The target is a MazF-family toxin from a Eubacteriales toxin-antitoxin system: MKIRRNMVIWAELKNQGKCVQTGIRPCVVISNNTANAHSPVFTVMPGTTQDKKKDFPVHVKVTAKDVNGRLYKDTFFMGEQMCTIGERQIINVFGEIKDEGVIQQINEVIVRELALDNENLNRGEQNVLDNGQQ

The starting design is a 74-residue minibinder: QLILTDDEAMYFDFLIQQMYVKVMDLLDEYGKDNKAVRKIANKMLKVIDEINEIVDEAEEAGEELEEEEEEEEQ

Predicted starting complex, target first:
Amino acid sequence: MKIRRNMVIWAELKNQGKCVQTGIRPCVVISNNTANAHSPVFTVMPGTTQDKKKDFPVHVKVTAKDVNGRLYKDTFFMGEQMCTIGERQIINVFGEIKDEGVIQQINEVIVRELALDNENLNRGEQNVLDNGQQ
Amino acid sequence: QLILTDDEAMYFDFLIQQMYVKVMDLLDEYGKDNKAVRKIANKMLKVIDEINEIVDEAEEAGEELEEEEEEEEQ
């Protein structure tokens, strides 16, 4: 089975601590396709079907239409939970996100979670340059 | 009393999702030309919805118990 970025999979996540997602979870593949084609490891963003923290800026809601009608429940992928998994942890692929808006939201979550935008990282302040040139 | 933990509910969500994809694949492959397949698949979807309702109710009950235990510890 060939794994690509933006595929939605079921994976068994290892117990890494109390606040880290563990067990069988839906995940979206976020590693690049060059790595995906040549490596037995993948970077994924785990999800949950429970909407307990709906407005977190690093969570992305994905619906059935976003996964070609193959997603039964709305799923919230959690950027703060991104992790590495091995090929053996993948149970199956059940869809692929193709909606450009949702893909952009996932990409923005990765940027925000890892502070890749640079505008506020060197100051230790809460995003005070949201409207500034960087 | 029907109670599920978050982990147990997620496992049932996984099984429901597996069943759902298989039913939709059957509909895509055979449903256009086979009335019996359409009828069976639609009944399976209804059962999936009923199972999901049970899972959601049981998970909500488990959340209520966890909240009560946390309050008692305070």
């Amino acid at each position: 089975m060939k794994i690509r970025r933006n595929m939605v999979i079921w994976a068994e996540l290892k117990n890494q601590g109390k606040c880290v997602q563990t067990g069988i979870r839906p995940c979206v593949v976020i590693s690049n396709n060059t790595a995906n084609a040549h490596s037995p490891v993948f970077t994924v963003m785990p999800g949950t079907t429970q909407d307990k923290k709906k407005d977190f800026p690093v969570h992305v809601k994905v619906t059935a239409k976003d996964v070609n009608g193959r997603l039964y429940k709305d799923t919230f992928f959690m950027g703060e939970q991104m992790c590495t998994i091995g090929e053996r942890q993948i149970i199956n692929v059940f869809g692929e996100i193709k909606d450009e808006g949702v893909i952009q939201q996932i990409n923005e979550v990765i940027v925000r979670e890892l502070a890749l935008d640079n505008e506020n990282l060197n100051r230790g302040e809460q995003n005070v340059l949201d409207n500034g040139q960087q | 009393q029907l109670i599920l933990t978050d982990d147990e509910a997620m496992y049932f969500d996984f099984l429901i999702q597996q069943m759902y994809v298989k039913v939709m694949d059957l509909l895509d492959e055979y449903g256009k030309d086979n009335k019996a397949v359409r009828k069976i698949a639609n009944k399976m979807l209804k059962v999936i919805d009923e199972i999901n309702e049970i899972v959601d109710e049981a998970e909500e009950a488990g959340e209520e118990l966890e909240e009560e235990e946390e309050e008692e510890e305070q």

The site combines a largely hydrophobic strand surface, formed by target Trp10, Ile24, Ile91 and Phe94, with two loop segments, Thr49 to Lys52 and Arg70 to Lys73. Binder helix 1 supplies most of the contacts, while helix 2 meets the loops. All structures and binding outcomes described here are computed, and none has been measured. Each mutant is made from, and compared with, the current lead, the best design so far. Replacements always refer to the binder, and their contact partners to the target.

## Mutant 1

Tyr20Glu/Asp49Gln replaces a ring lying against target Arg70, Leu71 and Tyr72, and an aspartate hydrogen-bonded to Tyr72. With the starting design as the baseline, the pair greatly lowers predicted affinity. No reliable complex emerges, plausibly because a carboxylate cannot substitute for aromatic packing on this loop.

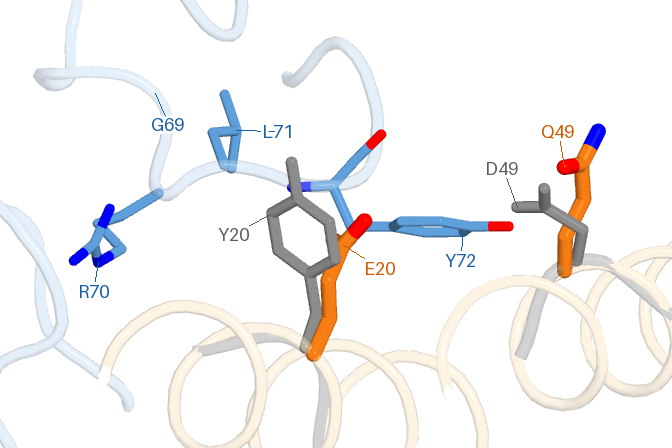
Tyr20Glu/Asp49Gln laid onto the earlier pose near target Arg70 and Tyr72, with old side chains gray, new ones orange and target residues blue. Only one of the repeated predictions is pictured each time, with dashes for its possible hydrogen bonds; some don't hold up in repeat predictions, and the text doesn't count them.

## Mutant 2

Asp49Ser/Asn52Met changes two neighbours of target Tyr72, of which Asn52 also hydrogen-bonds to Lys73. The model reports impaired binding. Ser49 keeps the bond to Tyr72, but Met52 only rests against Tyr72 and Lys73, so the lost polar contact may be the cost.

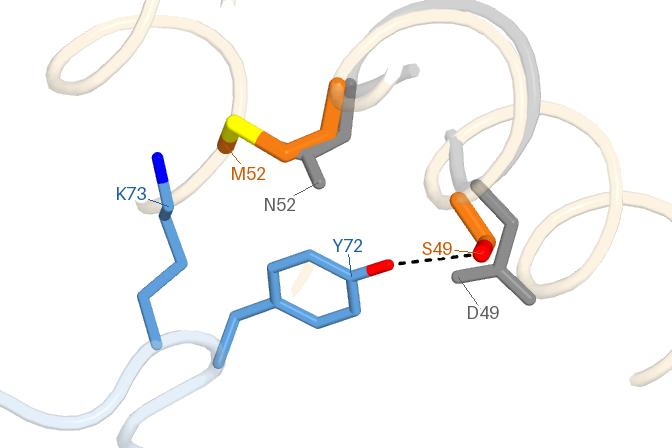
Asp49Ser/Asn52Met with target Tyr72 and Lys73.

## Mutant 3

Asp28Ser/Glu59Asp alters a salt bridge to target Arg70 and a hydrogen bond to Gln50. Relative to the current lead, the modelled association is about unchanged, and the pair is not kept. Ser28 has no stable partner and Asp59 only grazes the target, suggesting that both original contacts are dispensable.

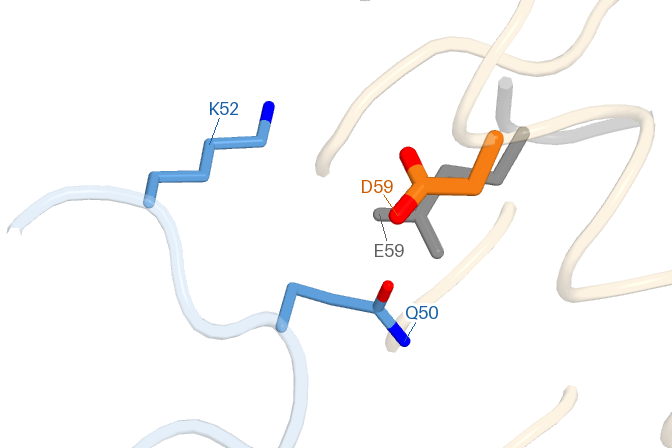
Glu59Asp with target Gln50 and Lys52.

## Mutant 4

Gln18Glu/Tyr20Phe changes the hydrogen-bond partner of target Asn92 and the ring against Arg70, Leu71 and Tyr72. This mutant is a stronger predicted binder and becomes the current lead. Both positions keep their partners, so the contacts do not explain the gain. Shedding a hydroxyl may ease burial of the ring, or the added charge may suit this basic site.

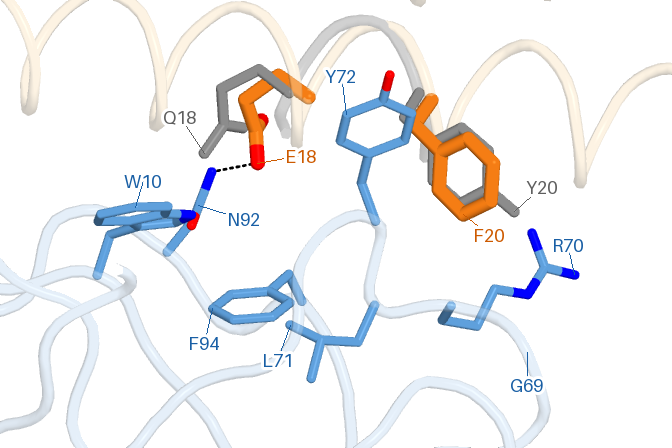
Gln18Glu/Tyr20Phe with target Arg70, Leu71, Tyr72 and Asn92.

## Mutant 5

Asp25Asn/Glu59His replaces acids that form a salt bridge with target Arg70 and a hydrogen bond with Gln50. The mutant roughly matches the current lead in computed binding and is set aside. Asn25 hydrogen-bonds to Arg70, perhaps compensating for the bridge, while His59 scarcely reaches Gln50.

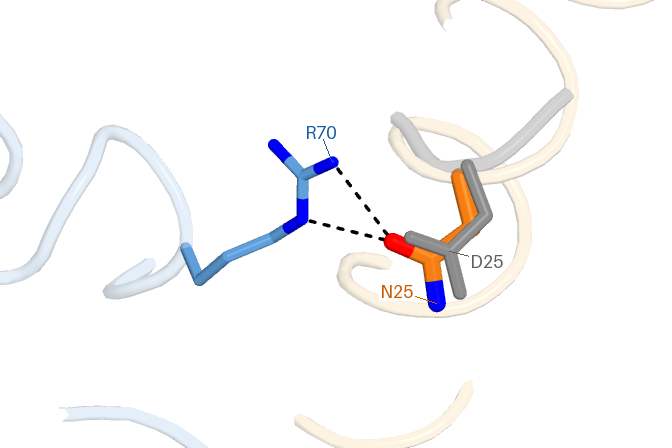
Asp25Asn with target Arg70.

## Mutant 6

In Asp13Glu/Phe14Trp/Phe20Ile/Asp56Glu, both original aspartates pair with target Lys73, Phe14 sits on Trp10, Ile24 and Ile91, and Phe20 covers the Arg70 loop. Against the current lead, predicted affinity falls sharply. The binder cannot be placed with confidence; three enlarged side chains may crowd the interface, though none is isolated as the cause.

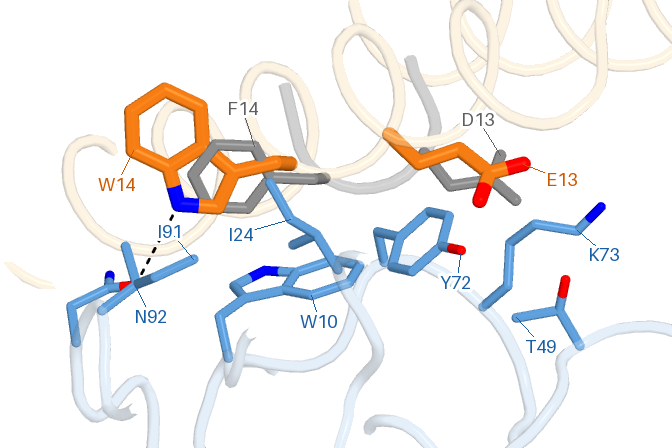
Asp13Glu/Phe14Trp with target Trp10, Ile24, Thr49 and Lys73.

## Mutant 7

Phe20Ile/Asp28Glu changes the ring on target Arg70, Leu71 and Tyr72, and an acid paired with Arg70. The calculation indicates poorer binding. Ile20 reaches only Tyr72, Glu28 loses the bridge, and binder Ile48 and Asp49 lose contact with Tyr72. Since mutant 3 tolerates losing that bridge, the missing ring is the likelier cause.

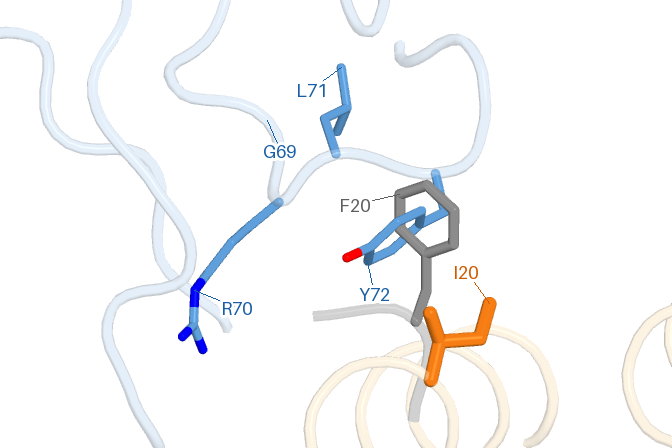
Phe20Ile with target Arg70, Leu71 and Tyr72.

## Mutant 8

Asp7Leu/Phe14Tyr/Ile16Asn/Glu18Pro replaces the partners of target Arg25, the Trp10 patch, Tyr72 and Asn92, respectively. Relative to the current lead, the predicted association is far weaker. No dependable pose results. Proline probably disturbs helix 1, and two hydrophobic contacts acquire polar groups at the same time.

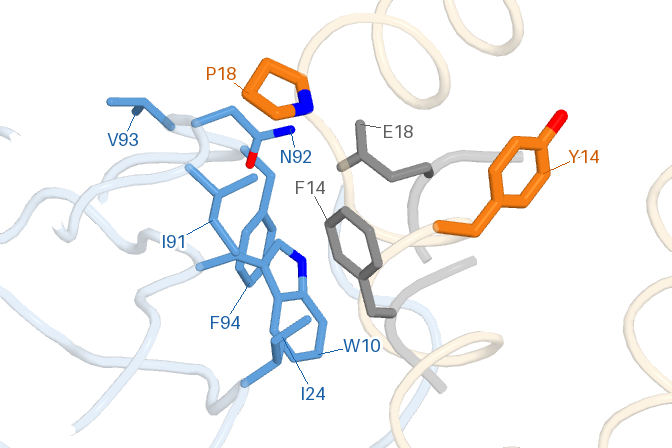
Phe14Tyr/Glu18Pro laid onto the earlier pose near target Trp10, Ile24 and Asn92.

## Mutant 9

Asp6Ser/Tyr11Ile changes an acid hydrogen-bonded to target Gln50 and a ring resting on Ile24. The mutant is expected to be a weaker binder than the current lead. Ser6 has no lasting contact, Ile11 only brushes Ile24, and binder Asp7 loses its bridge to Arg25, suggesting that this end of the helix loosens.

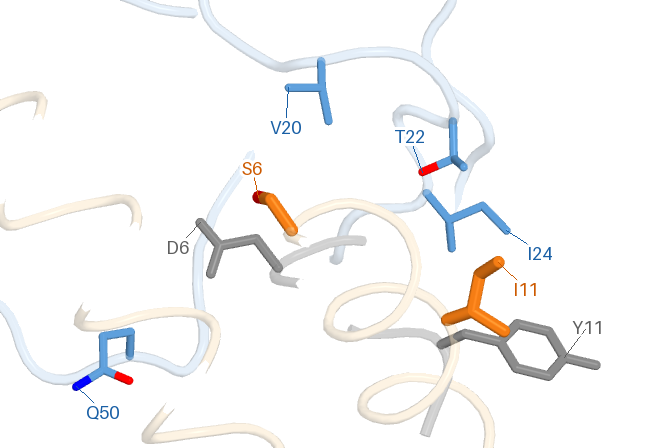
Asp6Ser/Tyr11Ile with target Ile24 and Gln50.

## Mutant 10

In Gln17Phe/Val21Thr/Glu50Lys/Glu72Ala, the original Gln17 lies against target Trp10, Leu71 and Phe94 and hydrogen-bonds to the backbone of Arg70 and Tyr72. Binder Val21 skims Arg70 and Phe94, and neither glutamate has a stable partner. The mutant far outperforms the current lead in predicted binding, and all four replacements are carried forward.

Phe17 contacts target Trp10, Thr49, Leu71, Tyr72, Lys73 and Phe94, and Thr21 settles against Arg70, while binder Lys50 and Ala72 make no steady contact. A nonpolar ring filling the space between strands and loops probably outweighs the lost hydrogen bonds, although its effect is not isolated.

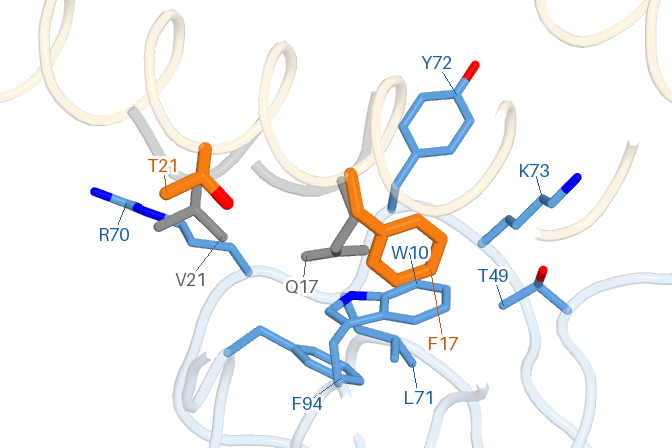
Gln17Phe/Val21Thr with target Trp10, Arg70, Leu71 and Phe94.

## Mutant 11

Asp7Ser/Phe20Tyr/Thr21Asp/Glu67Gln alters a bridge to target Arg25, two residues against Arg70, and a glutamate outside the interface. Taking the current lead as the baseline, computed affinity drops. Asp21 gains a salt bridge to Arg70 and Tyr20 keeps the ring contacts, but Ser7 hardly engages Arg25. That loss, or the restored hydroxyl, may outweigh the new bridge.

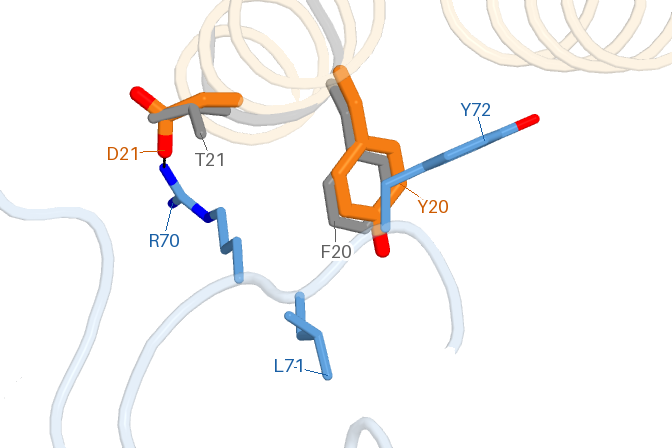
Phe20Tyr/Thr21Asp with target Arg70, Leu71 and Tyr72.

## Mutant 12

Asp13Ser/Glu59Arg removes two acids: Asp13 bonds to target Thr49, Gln50 and Lys73, and Glu59 now pairs with Lys52. The model gives severely impaired binding, with no trustworthy pose. Position 59 tolerates earlier replacements, which points toward Asp13, although arginine could also repel Lys52.

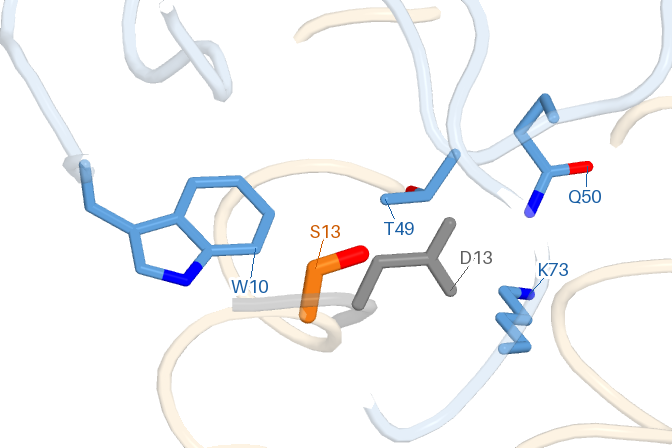
Asp13Ser laid onto the earlier pose near target Thr49, Gln50 and Lys73.

## Mutant 13

Phe17His/Glu18Gln/Phe20Tyr/Met24Lys changes the ring beside target Trp10 and Phe94, the partner of Asn92, and two residues against Arg70. The modelled association is much weaker than the current lead's. His17 hydrogen-bonds to Trp10 and the Arg70 backbone but misses Thr49 and Lys73, Gln18 loses the Asn92 bond, and binder Asp6 and Asp7 lose their salt bridges. Reduced packing and a positive charge beside Arg70 may both contribute.

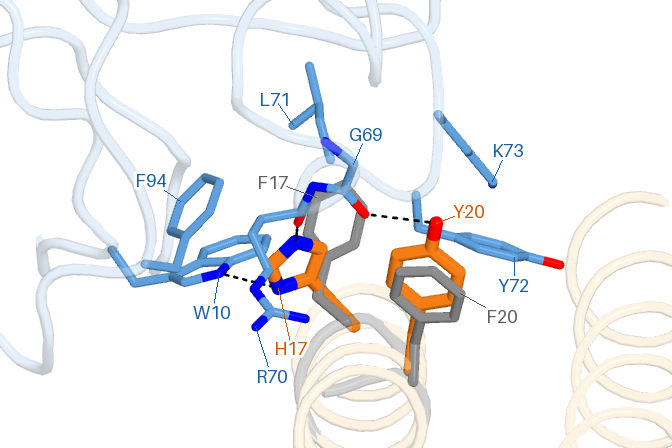
Phe17His/Phe20Tyr with target Trp10, Arg70, Tyr72 and Phe94.

## Mutant 14

Asp13Glu/Phe20Gln/Ile48Thr/Glu63Pro changes the acid bonded to target Thr49, Gln50 and Lys73, two hydrophobic neighbours of Tyr72, and a marginal contact with Lys52. It is a far weaker predicted binder than the current lead. Its placement is uncertain, and a longer acid, a more polar surface against Tyr72 and a proline in helix 2 are all plausible causes.

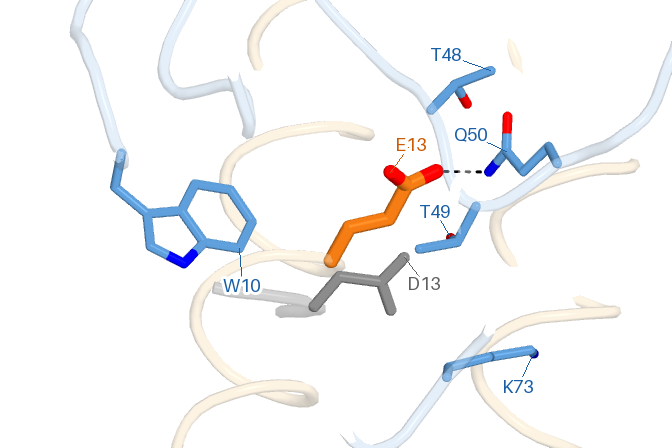
Asp13Glu with target Thr49, Gln50 and Lys73.

## Mutant 15

Asp13Leu/Phe14Tyr/Met24Ser/Asp28Ala replaces that same acid, the ring on target Trp10, Ile24 and Ile91, and two partners of Arg70. The mutant falls far short of the current lead in computed binding and yields no convincing complex. Leucine cannot form the polar bonds of Asp13, which may be part of the reason.

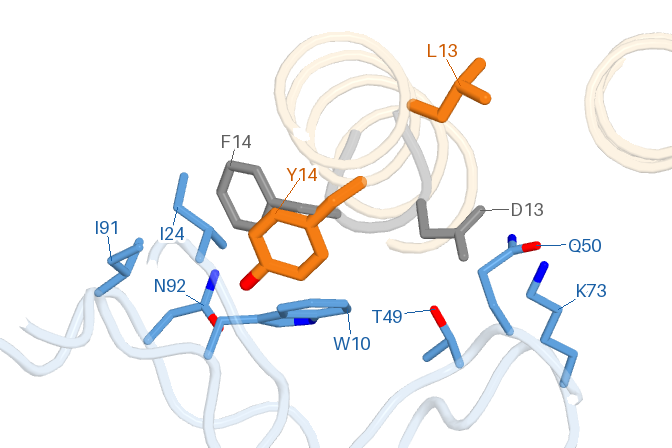
Asp13Leu/Phe14Tyr laid onto the earlier pose near target Trp10, Thr49 and Lys73.

## Mutant 16

Met24Lys/Asn52Asp changes a methionine against target Arg70 and an asparagine that touches Tyr72 and hydrogen-bonds to Lys73. Compared with the current lead, predicted affinity is much lower. Asp52 forms a salt bridge with Lys73 and Lys24 stays against Arg70, while binder Asp6 and Asp7 lose their bridges. Mutant 13 shares both Lys24 and these distant losses, so repulsion from Arg70 may shift the helix.

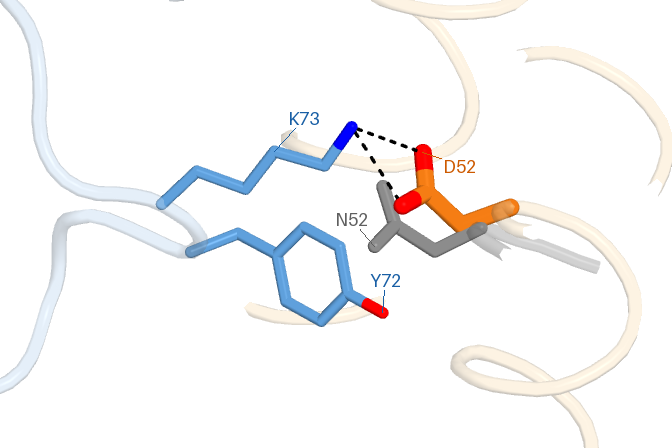
Asn52Asp with target Tyr72 and Lys73.

## Mutant 17

Phe14Trp/Ile16Phe enlarges the residue on target Trp10, Ile24 and Ile91, and another on Tyr72. The prediction is greatly impaired binding, without a reliable pose. Both side chains remain hydrophobic, so excess bulk is the likely difficulty, consistent with mutant 6.

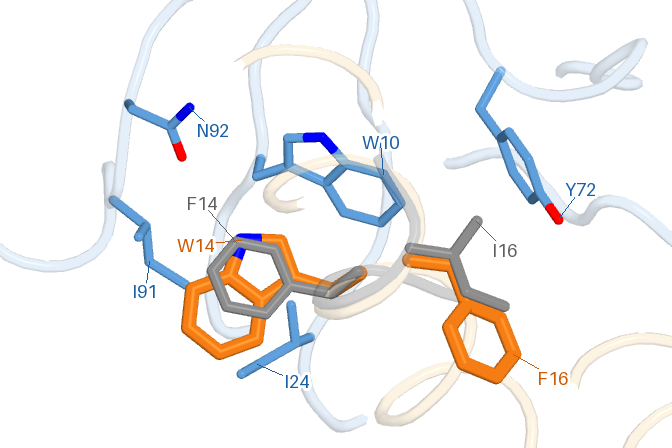
Phe14Trp/Ile16Phe with target Trp10, Ile24, Tyr72 and Ile91.

## Mutant 18

Phe17Tyr/Glu63Ile changes the ring between the target's strands and loops, and an acid that grazes Lys52. Relative to the current lead, the computed association weakens greatly. Tyr17 retains only Trp10 and Phe94, and Ile63 just brushes Gln50. Because Glu63 has so little contact to lose, a poor fit for the added hydroxyl is the likelier explanation.

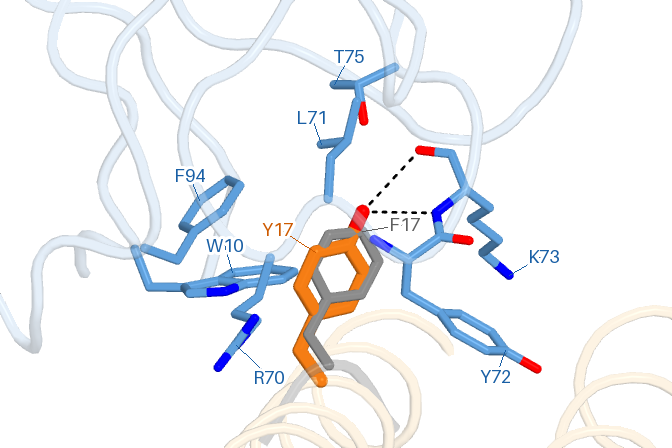
Phe17Tyr with target Trp10, Leu71, Tyr72 and Phe94.

## The final design and the site's preferences

The best design overall is mutant 10, which carries Gln17Phe/Gln18Glu/Tyr20Phe/Val21Thr/Glu50Lys/Glu72Ala and is predicted to bind far better than the start: QLILTDDEAMYFDFLIFEMFTKVMDLLDEYGKDNKAVRKIANKMLKVIDKINEIVDEAEEAGEELEEEEEEAEQ

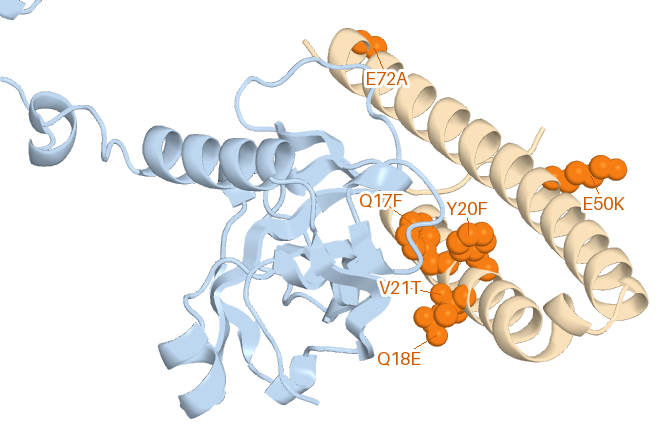
The final complex, with the target pale blue, the binder pale orange and side chains that differ from the start as orange spheres.

The predictions favor a helical face built on phenylalanines at binder positions 14, 17 and 20. Phe14 covers target Trp10, Ile24 and Ile91, Phe17 sits between strands and loops, and Phe20 lies along Arg70 and Tyr72. Every mutant that replaces one of these rings fares worse, even with tyrosine, although each also carries other replacements.

Around this core, the predictions favor a short acid at binder position 13 for target Thr49, Gln50 and Lys73, acids at 6 and 7 near Arg25, and tyrosine at 11 against Ile24. They also favor keeping binder Ile16, Ile48 and Asn52 around target Tyr72, and the neutral Met24 beside Arg70. Binder positions 25, 28 and 59 appear more tolerant. The changes to avoid are extra bulk or polarity in the hydrophobic core, proline within the helices, and positive charge facing target Arg70 or Lys52.